Notebook: nanobody mutants against a SET domain-containing protein-lysine N-methyltransferase

Target, SET domain-containing protein-lysine N-methyltransferase (possibly one domain of it): MYRIEDQVYAKETGHYGKSLFAKKSFKKDELVFVAFGPIVNQATKYTIPIDYQLKIDPTRPEGNLCKYICHSCEPNLGIRERTLFVAFKDIEKDEEVTVDYAMLGYEYGNELSGEERICHCGRESCRGKLGCYKELLQNLREKYRGYISDYLLKI
Starting nanobody, numbered sequentially along the chain: QVQLVESGGGLVQPGGSLRLSCAASGFTSDNYVLGWFRQDPGKEREFVAALHWRTGVTAYADSVKGRFTISRDNAKNTLYLQMNNPKPEDTAVYYCARIALNTRKGAKLRPDYWGQGTQVTVSS

The predicted pose of the binder on its target:
């Protein structure tokens, strides 16, 4: 049985709680973990969208460590299908694993305040805000080709 | 060493305007977030507005949205808060703050450095 705990671990990061870190090295395109948890229809700051209406809630007892996945404007994970988190580039052991939230969600509703949408991930290409697919620029959509949750690719 | 020095506080009448300034120094890059927070006596500091310096992206508390504008002057390394149509409930000590790095999952902004504060009083 595939277990997320064999691939990543959660660690406190000081000012913003826990984040996920690699337990081993991963090569680009290698499966790192699969999002798991009950299916719900109400978004929270922790839910992982799998279509426009349905989300995984990883904070429930059936959920897994994926609830700690953090955003970066320069991610090292991408999404395949809707729930597969794969290496977007080579990842070293103990490196923080991150995704661009624009690979997962179309837009934010009321689950985040304006304050909560500011991004200061510290990356050189930081966009200043948590992203969503609706606002994702075409050059980033092309850069992320093959790593965006497939429900977002429907026209 | 980071320094944040507020100025421009004072007495203002309802419906008037006031501009707060925050002179910023000691930053080694432009990839940071500064914010304005305010505090009534005996209460916790509350978020007012924030700006990501490099990109100009802004955010506002709902209570000030449409009335206050955060902005910056790169040449002077200065953050501003333009307070239009202030109300008596905007009376507070206003602090300029640097936000700690590493945003996750839409967390509230957590300052890791504060200025000394400047008093704003909106007459009733």
């Amino acid at each position: 049985m595939y277990r997320i705990e064999d691939q990543v671990y959660a660690k406190e990061t000081g000012h913003y709680g826990k984040s996920l870190f690699a337990k081993k090295s991963f090569k680009k395109d290698e499966l790192v973990f699969v999002a798991f948890g009950p299916i719900v229809n109400q978004a929270t700051k922790y839910t992982i969208p799998i279509d426009y209406q349905l989300k995984i809630d990883p904070t429930r007892p059936e959920g897994n460590l994926c609830k700690y996945i953090c955003h970066s404007c320069e991610p090292n994970l991408g999404i395949r299908e809707r729930t597969l988190f794969v290496a977007f580039k080579d990842i070293e052991k103990d490196e923080e694993v991150t995704v661009d939230y624009a690979m997962l969600g179309y837009e934010y509703g009321n689950e985040l305040s304006g304050e909560e949408r500011i991004c200061h991930c510290g990356r050189e290409s930081c966009r200043g805000k948590l992203g969503c697919y609706k606002e994702l620029l075409q050059n980033l959509r092309e850069k992320y080709r093959g790593y965006i949750s497939d429900y977002l690719l429907k026209i | 060493q980071v320094q944040l020095v507020e100025s421009g506080g004072g007495l203002v009448q309802p419906g008037g305007s006031l501009r707060l300034s925050c002179a910023a120094s000691g930053f080694t890059s432009d990839n940071y977030v500064l914010g304005w927070f305010r505090q009534d006596p005996g209460k916790e500091r509350e978020f007012v507005a924030a700006l990501h310096w490099r990109t100009g992206v802004t955010a506002y508390a709902d209570s000030v949205k449409g009335r206050f504008t955060i902005s910056r002057d790169n040449a002077k390394n200065t953050l501003y808060l333009q307070m239009n149509n202030p109300k008596p409930e905007d009376t507070a000590v206003y602090y300029c703050a640097r936000i700690a790095l590493n945003t996750r999952k839409g967390a509230k902004l957590r300052p890791d450095y504060w200025g000394q504060g400047t008093q704003v009083t909106v007459s009733s």

Every structure here is a model, and every verdict on binding is a computed prediction, not a measurement.

1. A to P at position 107 yields a binder that, compared to the baseline, is predicted to grip the target less firmly. Position 107 is in CDR3, where both the old A and the new P only graze the target's E115 and E116. Elsewhere, the binder's K105 gains an H-bond to the backbone of the target's K45, while V33 in CDR1 loses its packing on I118. Proline stiffens a backbone, so a strained loop is a plausible reason. The baseline keeps A107.

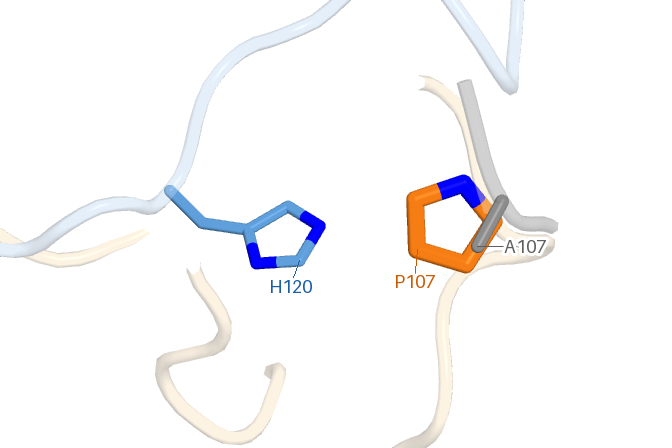
Close-up of A107P, with the old side chain in gray, the new one in orange and the target's H120 in blue. Dashes in these pictures mark polar contacts in a single prediction; the text counts only contacts that most of the models share.

2. Predicted binding of this binder to the target, given K to R at position 105, rises. In the baseline, K105 in CDR3 packs on the target's Y46, K67, Y68 and I69, its side chain H-bonds to the backbone of I69, and its own backbone H-bonds to Y101. In the mutant, R105 keeps only the packing on Y46. The positive charge is conserved, but the listed contacts shrink, so they don't explain the gain. R105 enters the baseline.

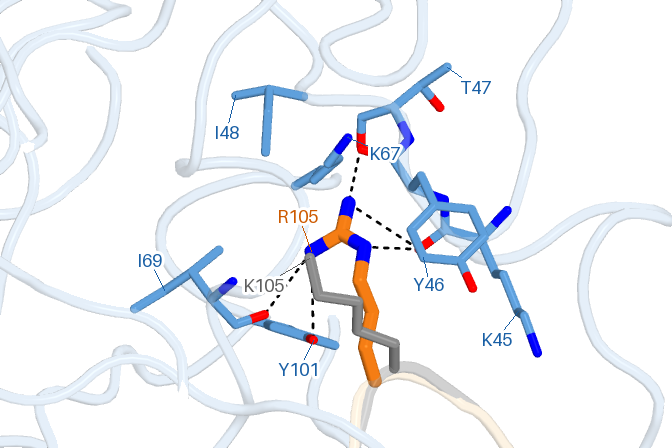
Close-up of K105R with the target's K45, Y46, T47, I48, K67, I69 and Y101.

3. The model says A to P at position 100 weakens the interface with the target. A100, early in CDR3, packs on the target's H15 and makes backbone H-bonds to Y16 and H120. P100 keeps H15 and the H120 bond but loses the one to Y16. Nearby, R104 gains a backbone pairing with H71, and in CDR2 H52 stops packing on C126. Proline has no backbone N-H to offer, which may be part of the cost. The mutation is dropped.

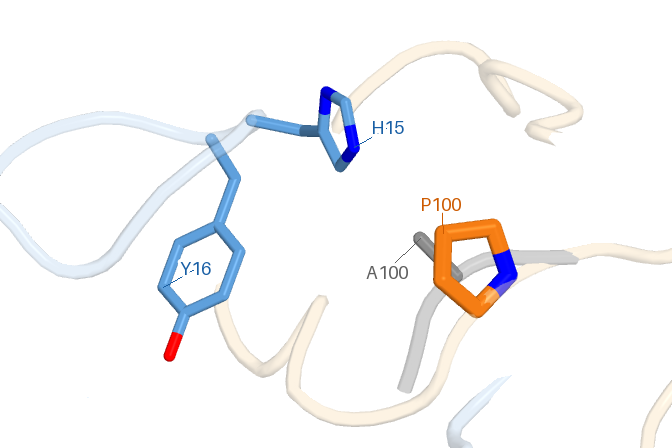
Close-up of A100P with the target's H15 and Y16.

4. Let's talk about V to S at position 33. It is predicted to hurt binding to the target. V33 sits in CDR1 and packs on the target's I118 and H120. S33 trades that packing for a side-chain H-bond to H120. Around it, N31 loses its H-bond to the backbone of R123, H52 its packing on C126, and R54 its salt bridge with E124, though R54 picks up an H-bond to the backbone of R123. A small polar side chain probably makes a poorer partner for the greasy I118. V33 stays in the baseline.

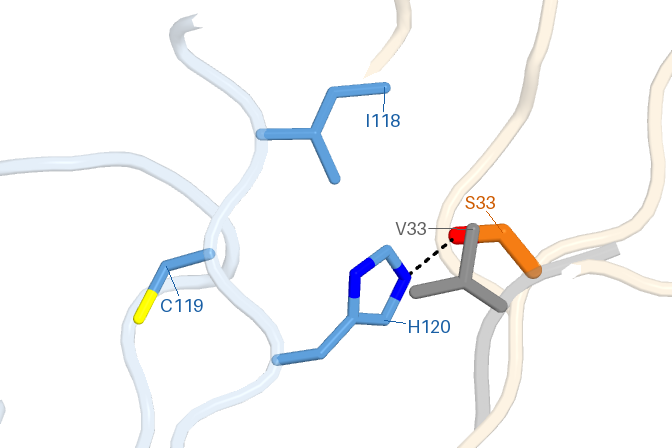
Close-up of V33S with the target's I118, C119 and H120.

5. L to I at position 109 yields a binder that, compared to the baseline, is predicted to grip the target far less firmly. L109, late in CDR3, packs on the target's E115 and I118 and makes a backbone H-bond to E115. I109 keeps all of these. The losses are elsewhere: V33 no longer packs on I118, nor A100 on H15. The two side chains are equally greasy but differently branched, so shape may matter here, yet the contacts don't account for so large a drop. L109 stays.

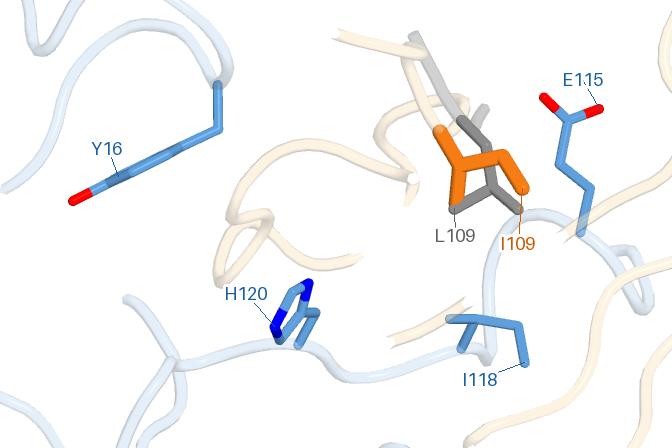
Close-up of L109I with the target's Y16, E115, I118 and H120.

6. Predicted binding of this binder to the target, given L to I at position 101 together with R to H at position 104, rises. Both residues are in CDR3. L101 packs on the target's H120 and G122, while I101 touches that stretch only lightly. R104 packs on C70; H104 instead packs on Y16, H120 and L130, pairs backbone to backbone with H71, and H-bonds through its side chain to H120 and to the backbone of I118. N102 also gains an H-bond to T13, and T103 one to E96, while V33 leaves H120. An aromatic, polar side chain plausibly suits this mixed pocket, but the pair is tested only together, so neither mutation earns sole credit. Both enter the baseline.

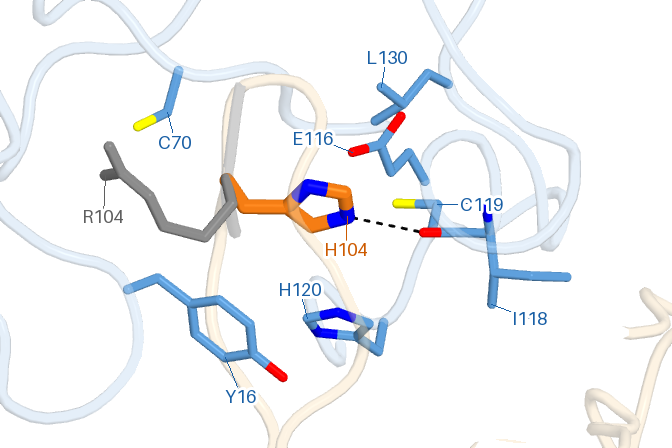
Close-up of R104H with the target's Y16, C70, E116, I118, C119, H120 and L130.

7. The model says I to V at position 101 together with K to D at position 108 weakens the interface with the target, and by a wide margin. V101 packs on the target's G122, which I101 only brushes. K108, also in CDR3, packs on E115; D108 leaves it and lies loosely near Y16 and H120. A100 loses H15, H104 loses its H-bond to the backbone of I118, and V33 swaps I118 for H120. Placing a negative charge near the target's acidic E115 and E116 is a likely part of the problem, though the pair can't be separated. Neither mutation is kept.

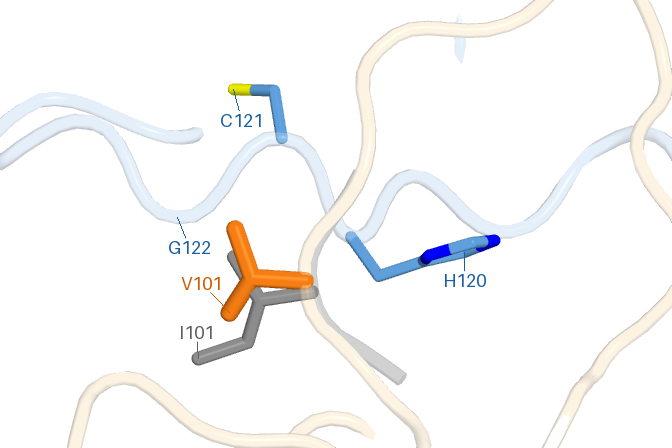
Close-up of I101V with the target's H120, C121 and G122.

8. Let's talk about H to Y at position 104. It is predicted to hurt binding to the target. Y104 keeps the packing on the target's Y16, H120 and L130, the backbone pairing with H71 and the side-chain H-bond to the backbone of I118. It adds one to the backbone of E116 but loses the H-bond to H120. V33 regains its packing on H120. The contacts are nearly balanced; tyrosine's greater bulk may fit less comfortably. H104 stays.

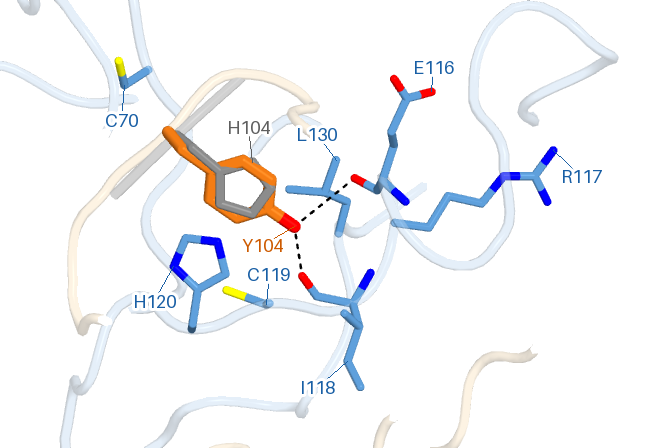
Close-up of H104Y with the target's C70, E116, R117, I118, C119, H120 and L130.

9. I to N at position 99 together with H to F at position 104 yields a binder that, compared to the baseline, is predicted to grip the target far less firmly. I99 packs on the target's H120, and N99 hardly reaches it. F104 packs on Y16 and G17, giving up H120, L130 and every H-bond H104 made. R105 shifts too, gaining K45, the backbone of I69 and Y101 but losing Y68 and the backbone of K18, and A59 in CDR2 leaves I118. Phenylalanine is aromatic but can't H-bond through its side chain, a plausible handicap here; the share owed to N99 is unknown. The baseline is unchanged.

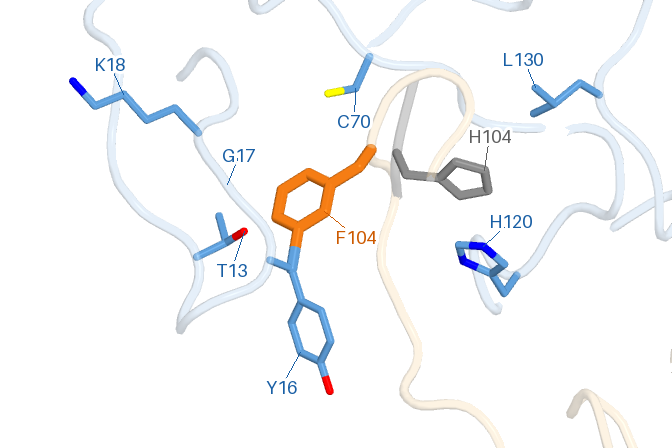
Close-up of H104F with the target's T13, Y16, G17, K18, C70, H120 and L130.

10. Predicted binding of this binder to the target, given R to V at position 54, stays about level. R54, in CDR2, forms a salt bridge with the target's E124 and an H-bond to its backbone. V54 has no steady contact at all. N31 also loses its H-bond to the backbone of G122, while V33 gains packing on H120. The charge match looks attractive, but it seems to add little overall in the model. R54 stays in the baseline.

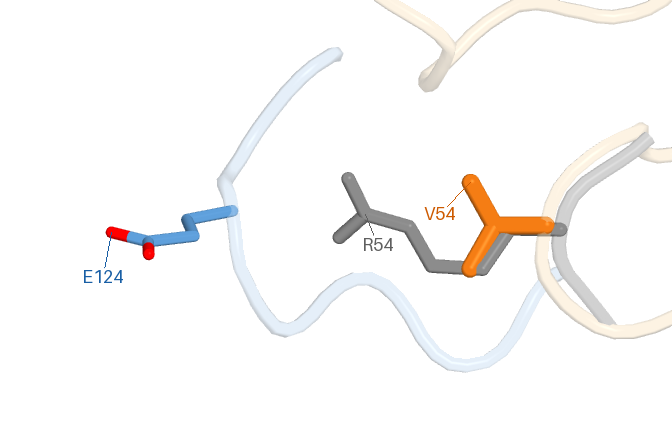
Close-up of R54V with the target's E124.

11. The model says A to P at position 107, now tried on the updated baseline, weakens the interface with the target, this time severely. A107 packs on the target's Y16; P107 only skims Y16, K45 and E116. Three H-bonds vanish nearby: A100's backbone to H120, H104's side chain to H120, and G106's backbone to K45. T103 gains packing on T98, and V33 on H120. As before, a stiffer loop backbone is the likely reason. A107 stays.

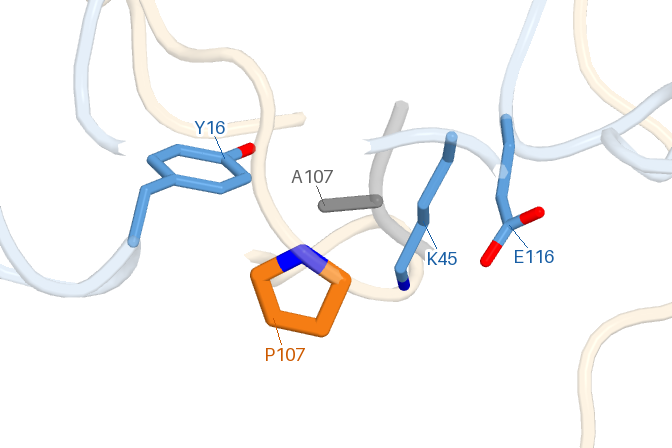
Close-up of A107P with the target's Y16, K45 and E116.

12. Let's talk about R to K at position 105. It is predicted to leave binding to the target about the same. R105 H-bonds to the backbones of the target's K18 and K67 and packs on Y46, Y68, C70 and Y101. K105 keeps the K18 bond and packs on Y46, K67 and Y68. Both side chains are long and positively charged, which may be what counts here. The baseline keeps R105.

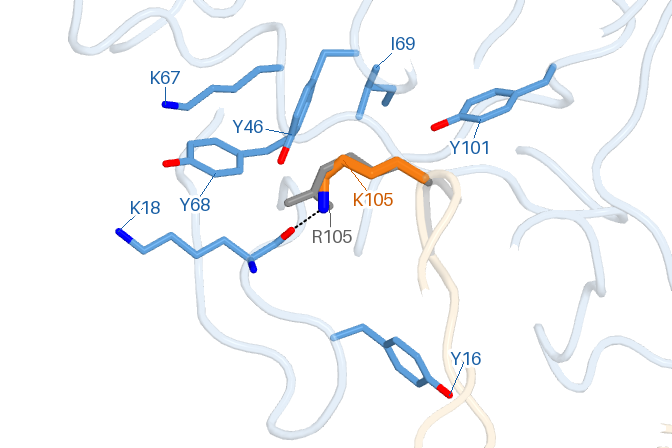
Close-up of R105K with the target's Y16, K18, Y46, K67, Y68, I69 and Y101.

13. I to N at position 101 yields a binder that, compared to the baseline, is predicted to grip the target about as firmly. I101 only skims the target's H120, C121 and G122, whereas N101 packs on G122. With so light a contact to begin with, swapping a greasy side chain for a polar one probably costs little. I101 stays.

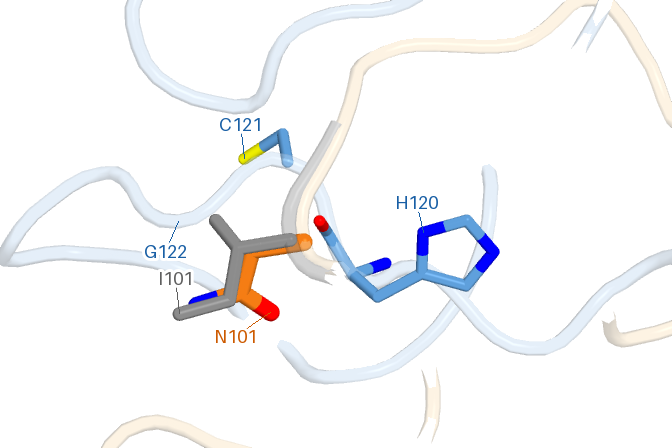
Close-up of I101N with the target's H120, C121 and G122.

14. Predicted binding of this binder to the target, given N to G at position 102, rises. N102, in mid-CDR3, H-bonds to the target's T13 and packs on Y16 through its side chain, while its backbone H-bonds to H120. G102 loses the side-chain contacts and keeps the backbone ones. A100 moves its backbone H-bond from H120 to Y16 and packs there, while N31 leaves G122 and A107 leaves Y16. Glycine's flexibility may let the loop settle better. G102 enters the baseline.

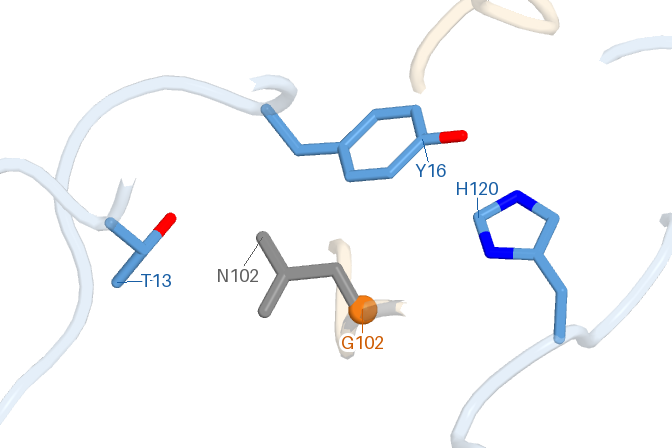
Close-up of N102G with the target's T13, Y16 and H120.

15. The model says R to K at position 105 together with G to A at position 106 weakens the interface with the target. K105 packs on the target's Y46 and K67 but loses R105's H-bonds to the backbones of K18 and K67. A106 packs on L112 and E116 but loses G106's backbone H-bond to K45. A107 gains Y16, and H104 loses its H-bond to the backbone of I118. The extra methyl group at 106 may disturb a tight spot, though the pair leaves this open. Neither mutation is kept.

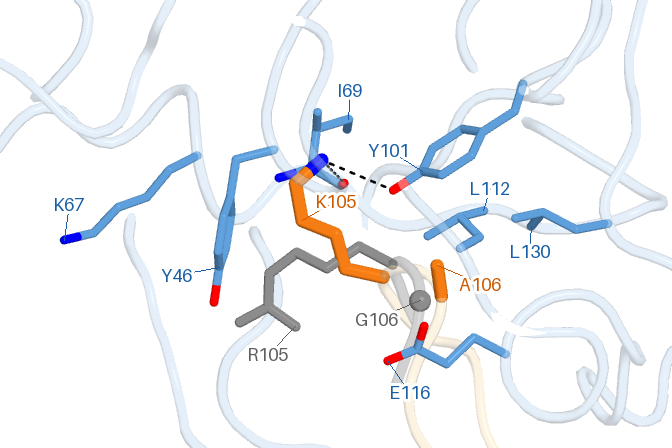
Close-up of R105K and G106A with the target's Y46, K67, I69, Y101, L112, E116 and L130.

16. Let's talk about T to G at position 103 together with G to A at position 106. The pair is predicted to hurt binding to the target. T103 H-bonds to the target's E96 and packs on E96 and C121; G103, with no side chain, has only faint contacts. A106 again packs on L112 and loses the backbone H-bond to K45. I101 gains G122, while H104 leaves Y16 and R105 leaves Y101. Losing the threonine side chain is a plausible cost, but the two mutations aren't separated. The baseline stands.

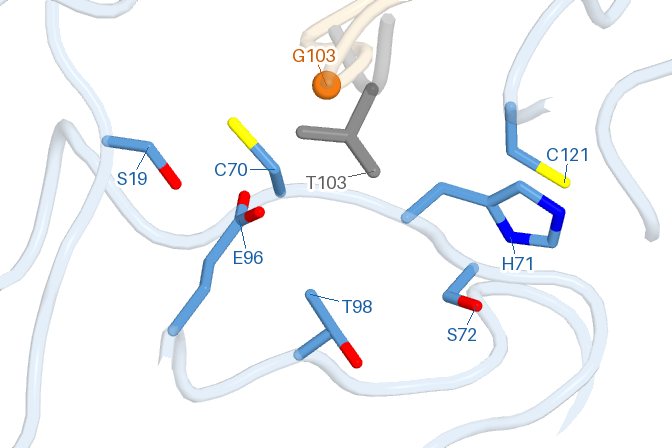
Close-up of T103G with the target's S19, C70, H71, S72, E96, T98 and C121.

The best design overall is therefore the mutant from paragraph 14, which carries L101I, N102G, R104H and K105R and is predicted to bind far better than the starting nanobody.

Final nanobody: QVQLVESGGGLVQPGGSLRLSCAASGFTSDNYVLGWFRQDPGKEREFVAALHWRTGVTAYADSVKGRFTISRDNAKNTLYLQMNNPKPEDTAVYYCARIAIGTHRGAKLRPDYWGQGTQVTVSS

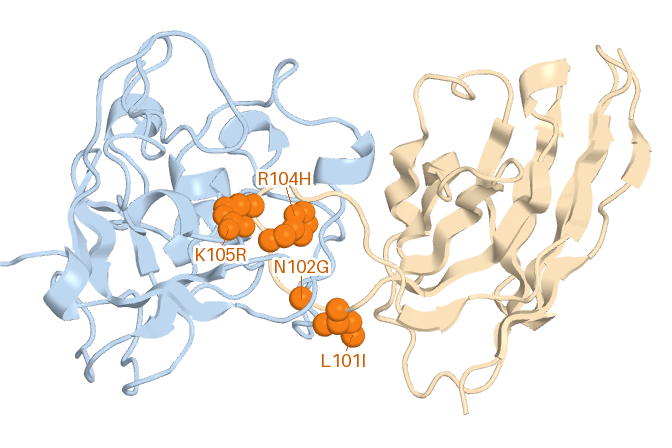
The whole final complex, target in pale blue and binder in pale orange, with the side chains that differ from the start as orange spheres.

What this target wants, as far as the predictions favor anything, is a CDR3 that lies along its H15 to Y16, K45 to Y46 and E115 to H120 stretches. Position 104 favors histidine, aromatic and able to H-bond; tyrosine does worse alone, and phenylalanine fails in a pair. Position 105 wants a long positive side chain, with arginine ahead of lysine in one setting and level with it in another. Position 102 favors glycine, its backbone bonded to H120. Position 109 wants leucine, not isoleucine, and position 33 wants a greasy valine against I118, not serine. Position 101 is forgiving, and the salt bridge from R54 to E124 looks dispensable. Avoid proline at 100 and 107. With more doubt, since the evidence comes from paired mutations, keep I99, T103 and G106, and avoid a negative charge at 108, beside the target's own acidic residues.